# Tuning a helical minibinder against a Nocardia DUF3263 protein

The starting design is a 93-residue helical minibinder that sits against a DUF3263 domain-containing protein from Nocardia.

Target sequence: MNRHENDILEFATAWAPYGGNDAEAFVRFGLSSREFHTRLLRLLCSPAARILANTTVARLRAQCVDRLEHR

Starting design: MSEEERARAIEELILEVLKGERFSSSDDLLRRLKEVAEERGIPVSSVFREMLNLFLRMKRDPRVGERIIRSLPPVNQKVLREAFEDYKRMLRR

Here is the predicted structure of the unmutated complex.
Amino acid sequence: MNRHENDILEFATAWAPYGGNDAEAFVRFGLSSREFHTRLLRLLCSPAARILANTTVARLRAQCVDRLEHR
Amino acid sequence: MSEEERARAIEELILEVLKGERFSSSDDLLRRLKEVAEERGIPVSSVFREMLNLFLRMKRDPRVGERIIRSLPPVNQKVLREAFEDYKRMLRR
């Protein structure tokens, strides 16, 4: 997992209890909500997510589905 | 340079890019702004923070947004409108 992918996962995990933070993701990564969650969902389905607890993965996947369906 | 002067300079840079280059989508614009920040030695977060500040001004006064959009190449008018719609959706969460 490269530094950029690690930064996205770390950020998403930190904000997951609050339902995410799209404005802060935009400032830190320069990614729209759609692009951030597209990348996050891809990472969650990859080996990079093996270090995360299953409950964290489930929460983050639900966040991604919500953002990508309501965009 | 003061914080206010730096913020204004960054906004002017964002507008310079929008006026001088062509983009196919809002995501292409954001990717390019990240590159410009890196090339100029400007913190990437500072550029995107000023972009959010610009969108806030556009939301508060639609006449500001229209003046800015009219100043852009036609292809980029659609791109900035798309980015602004994404910003407004972000606020509804």

Binder helix 3 lays S45, F48, M51 and L52 over a hydrophobic patch formed by target F26 and V27. From helix 2, L30 touches target F26 and S32, while D27 hydrogen-bonds to that serine. Near the binder's C-terminus, M90 rests on target D22 and A23, and R89 and R93 meet target R71 and R67, respectively.

All structures and outcomes here are computed predictions, not measurements. Each design mutates the parent, the best binder up to that point.

## 1. K34→H

Would one expect K34→H to bind less well than the starting design?

Result: No, better binding is expected, and this design becomes the parent.

The lysine on helix 2 only grazes target H4 and F29. Histidine settles against target G30 and hydrogen-bonds to the backbone of F29 and G30, which may anchor the binder where the target helix turns into a loop.

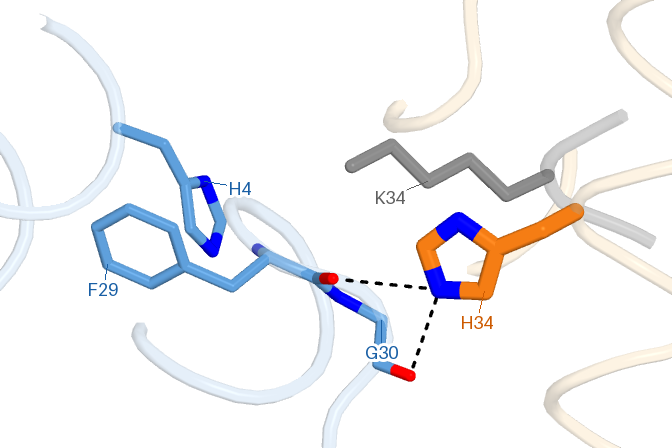
K34→H, with the old side chain in gray, the new one in orange, and target H4, F29 and G30 in blue. Only one of the repeated predictions is pictured each time, with dashes for its possible hydrogen bonds; the text goes by what most predictions agree on, which may be fewer bonds.

## 2. F48→L

Would F48→L hurt the binder's grip?

Result: Yes, predicted binding weakens sharply, so F48 stays.

The phenylalanine on helix 3 covers target F26, V27 and G30. Leucine is also hydrophobic, but probably cannot fill the space of a broad, flat ring. The variant has no reliable placement on the target, so its contacts are unknown.

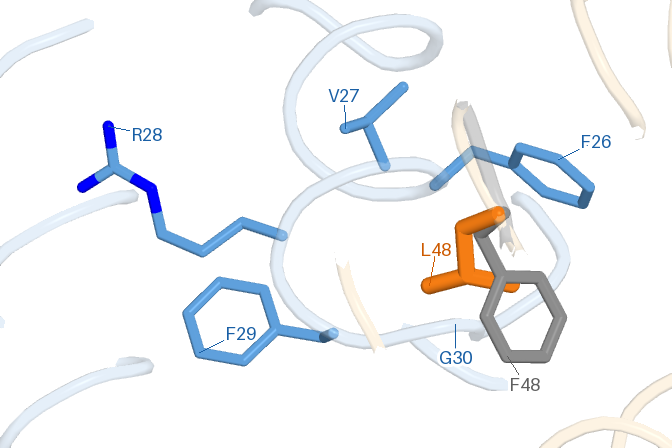
F48→L laid onto the parent's pose, beside target F26, V27, R28, F29 and G30.

## 3. S45→M

Could S45→M boost affinity?

Result: No, predicted binding stays about level, and S45 is kept.

Serine on helix 3 already touches target V27, and methionine extends that contact to R28. The extra reach brings no evident benefit.

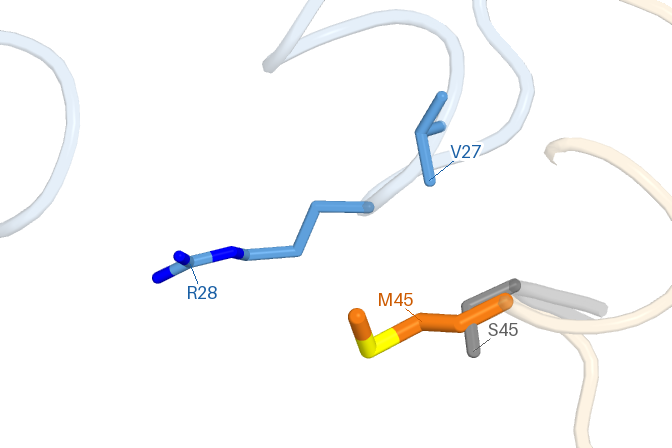
S45→M beside target V27 and R28.

## 4. D86→I

Does the D86→I design bind more tightly than the parent?

Result: No, modelled binding is far weaker, and the mutation is dropped.

Neither residue at this helix 5 position keeps a steady contact with the target. Binder M90 picks up packing against target A23, but the contacts do not explain the loss.

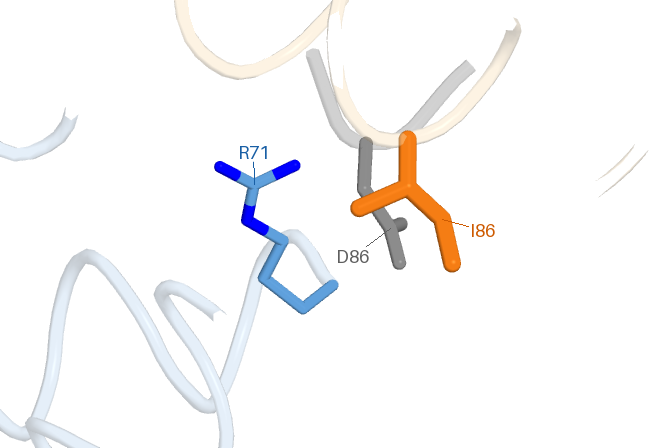
D86→I shown with target R71.

## 5. F48→Y

How does F48→Y look for binding?

Result: Poor. Predicted binding deteriorates badly, and the parent stands.

Tyrosine keeps the ring and adds only a hydroxyl, yet the complex can no longer be modelled with confidence. The space phenylalanine occupies against target F26, V27 and G30 may lack room or a hydrogen-bond partner for that polar tip.

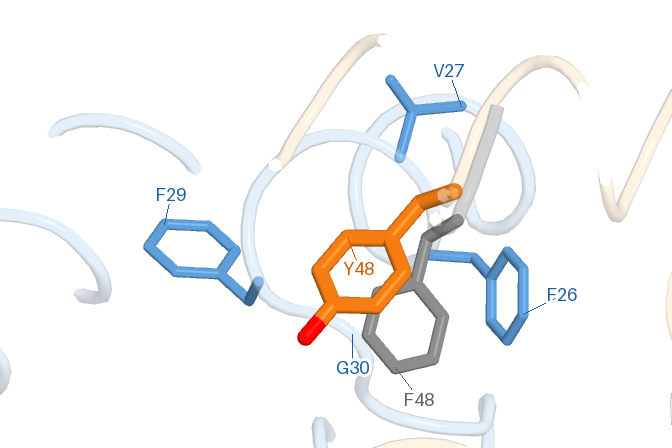
F48→Y shown with target F26, V27, F29 and G30.

## 6. D27→H

Should we anticipate weaker binding from D27→H?

Result: Yes, weaker binding is predicted, so D27 remains.

The aspartate on helix 2 hydrogen-bonds to target S32 but lies near the similarly negative E35. Histidine removes that repulsion, touching and hydrogen-bonding to E35 instead. The trade suggests that the bond to S32 is worth more than relief of the charge conflict.

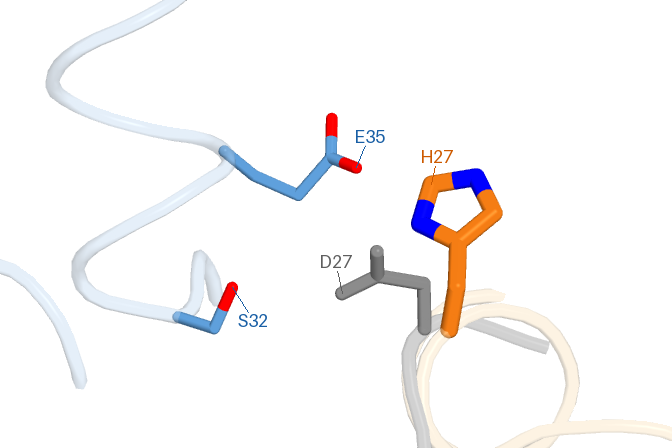
D27→H beside target S32 and E35.

## 7. R93→Q

Would R93→Q loosen the binder's hold?

Result: No, binding is predicted to hold roughly steady. The parent keeps R93.

In the parent, this terminal arginine forms a salt bridge with target D66 while sitting near the positive R67. Neutral glutamine hydrogen-bonds to R67 and leans on target D22. Losing an attraction along with a repulsion may simply even out.

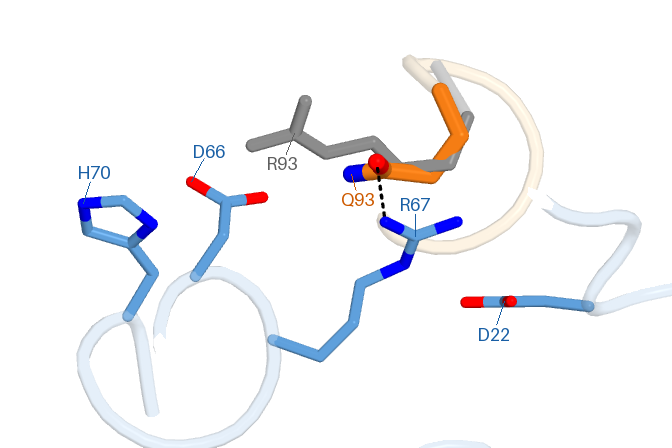
R93→Q among target D22, D66, R67 and H70.

## 8. L30→T

Could L30→T strengthen binding?

Result: No, it reduces computed binding and is set aside.

Leucine reaches from helix 2 to target F26 and S32, whereas the shorter, more polar threonine merely brushes G30. Lost hydrophobic cover on the F26 ring is the likely cost.

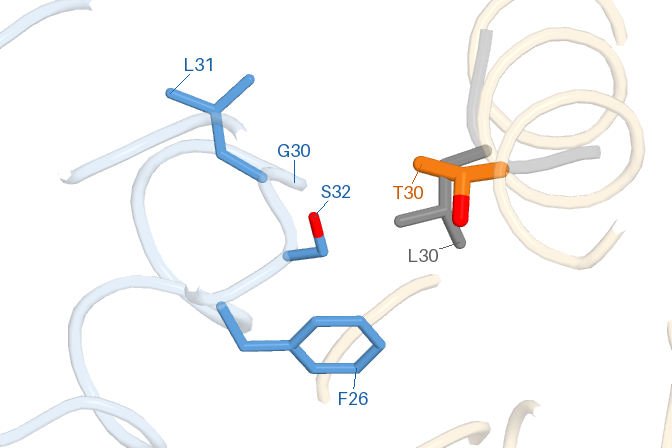
L30→T beside target F26, G30, L31 and S32.

## 9. L29→M

Does L29→M give tighter binding than the parent?

Result: Yes, modelled binding is tighter, and M29 joins H34 in the new parent.

Neither side chain at this helix 2 position has a lasting contact with the target. Elsewhere, binder M90 gains packing on target A23, while H34 loses its bonds to the target backbone. These shifts do not clearly explain the gain, though flexible methionine might adjust the binder's internal packing.

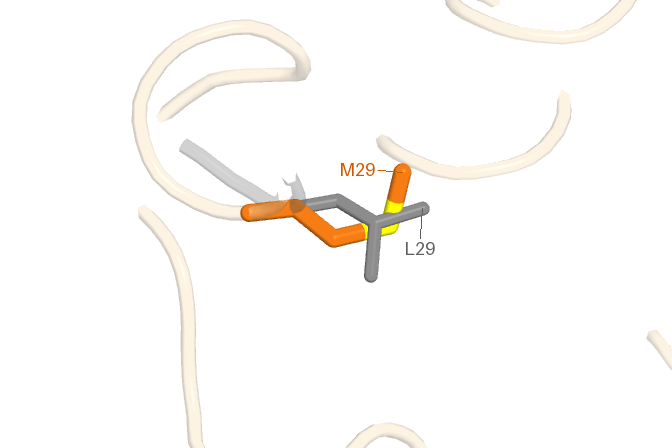
L29→M, with no target residue close enough to draw.

## 10. L52→A

What is the outlook for L52→A?

Result: Promising. Predicted binding improves, and A52 is carried forward.

Leucine on helix 3 touches target F26 and V27, while alanine touches only F26. Binder Y87 now reaches F26 too, H34 recovers its bonds to the backbone of target F29 and G30, and S45 leaves V27. A smaller side chain seems to let the surrounding interface seat better.

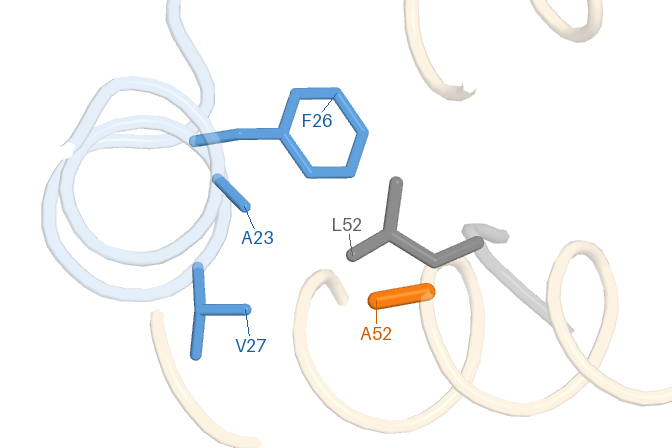
L52→A beside target A23, F26 and V27.

## 11. R93→K

Would one expect R93→K to bind less well than the parent?

Result: No, comparable binding is expected, and the parent is unchanged.

Like arginine, lysine lies against target R67, positive charge beside positive charge. It adds contact with target D22 and a salt bridge to D66, but such pairings may count for little at a mobile chain end.

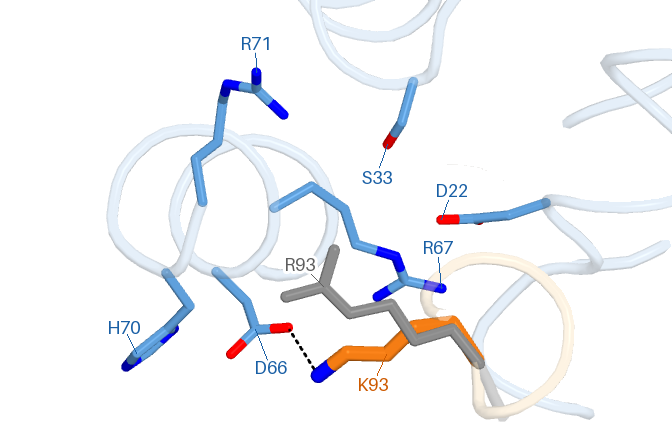
R93→K among target D22, S33, D66, R67, H70 and R71.

## 12. F48→L

With M29 and A52 in place, would F48→L hurt the grip?

Result: Yes, it greatly weakens predicted binding, and F48 is retained.

This time the contacts can be read. Leucine still meets target V27 and G30 but misses F26, and binder M51 loses F26 as well. The phenylalanine appears both to cover that ring and to help its neighbor do so.

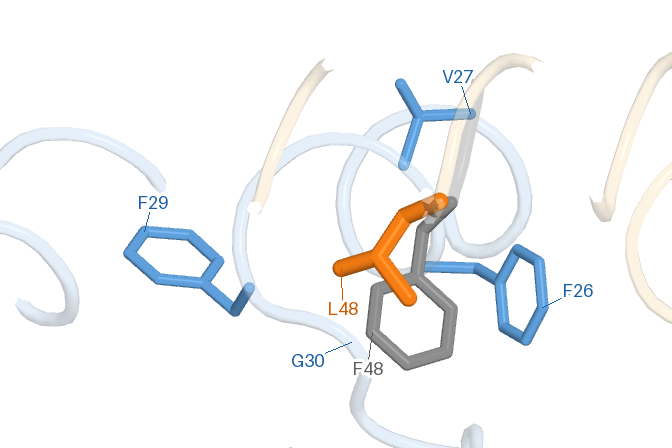
F48→L beside target F26, V27, F29 and G30.

## 13. A52→V

Could A52→V raise affinity?

Result: No, computed binding falls steeply, so alanine stays.

Valine touches target V27 as well as F26, as leucine does here. Binder F55 gains contact with F26, but Y87 loses it and R89 comes off target R71. Extra bulk probably props the surfaces apart, and valine's branching near the backbone also suits helices less well.

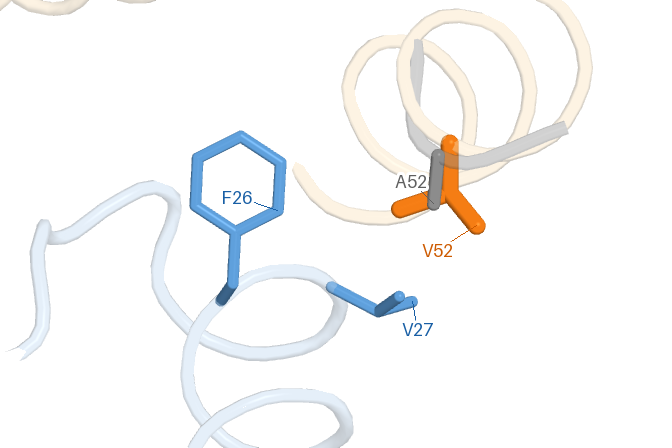
A52→V beside target F26 and V27.

## 14. H34→R

Does the H34→R design bind more tightly than the parent?

Result: Yes, it is predicted to, and it becomes the parent.

Arginine keeps the packing and backbone hydrogen bond at target G30, gives up the bond to F29, and approaches the positive R39. Those contacts alone do not explain the improvement. Since lysine ranks below histidine here, the geometry of arginine's flat hydrogen-bonding tip is a likelier cause than charge.

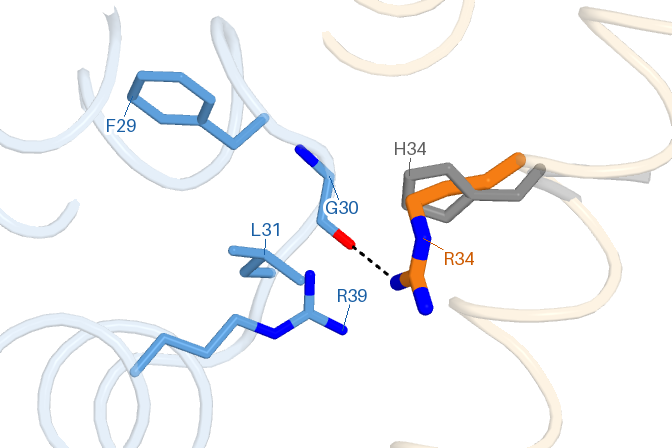
H34→R beside target F29, G30, L31 and R39.

## 15. Y87→F

How does binding look with Y87→F?

Result: Unremarkable. Predicted binding is essentially unchanged, and Y87 remains.

Either ring reaches from helix 5 to target F26, so the hydroxyl seems dispensable. A salt bridge also appears between binder D27 and target R34, without evident benefit.

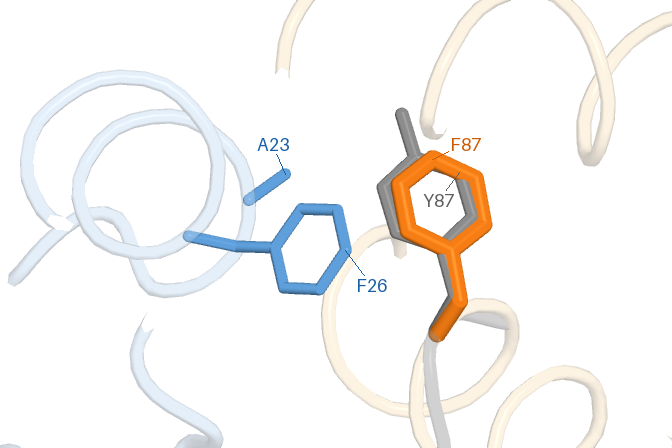
Y87→F beside target A23 and F26.

## 16. M90→Y

Should we anticipate weaker binding from M90→Y?

Result: No, similar binding is predicted, and M90 is kept.

Methionine on helix 5 spans target D22, A23, F26 and S32. Tyrosine covers the same surface and adds S33, hydrogen-bonding to its backbone. Meanwhile, binder Y87 gains target A23 and A52 loses F26, so gains and losses may cancel.

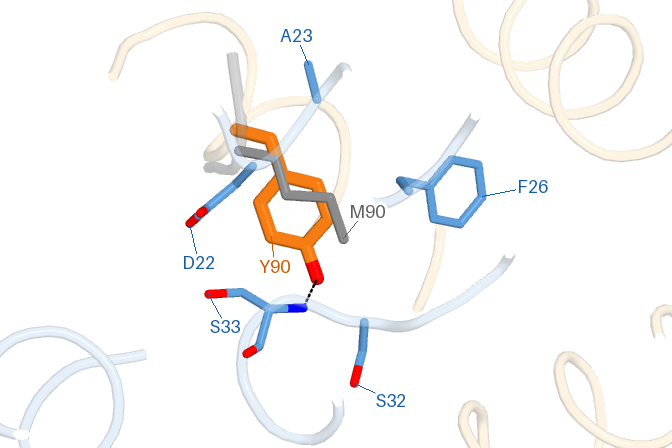
M90→Y among target D22, A23, F26, S32 and S33.

## What this target wants

The best design is design 14, which carries L29→M/K34→R/L52→A relative to the start. Its predicted binding is far better than the starting design's, and its interface is modelled with confidence.

Final sequence: MSEEERARAIEELILEVLKGERFSSSDDMLRRLREVAEERGIPVSSVFREMANLFLRMKRDPRVGERIIRSLPPVNQKVLREAFEDYKRMLRR

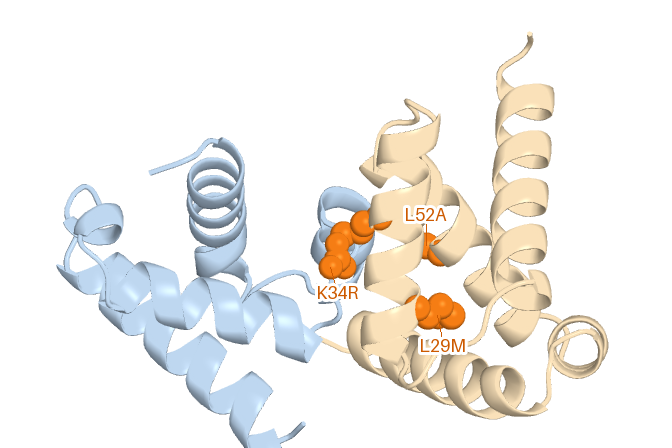
The final complex, with the target in pale blue, the binder in pale orange, and side chains that differ from the start as orange spheres.

The predictions favor a close hydrophobic enclosure of target F26, supplied by binder L30, F48, M51, A52, Y87 and M90. They prefer phenylalanine at 48, leucine at 30 and a small alanine at 52. At the edge of that patch, they favor hydrogen bonds into the target's loop, from binder D27 to S32 and from binder R34 to the G30 backbone. Methionine at 29 and aspartate at 86 are also preferred, despite lacking steady target contacts.

Binder positions 45, 87, 90 and 93 tolerate the substitutions tried, with no predicted reward for added contacts. The predictions argue against threonine at 30 and histidine at 27, and most strongly against leucine or tyrosine at 48, valine at 52 and isoleucine at 86.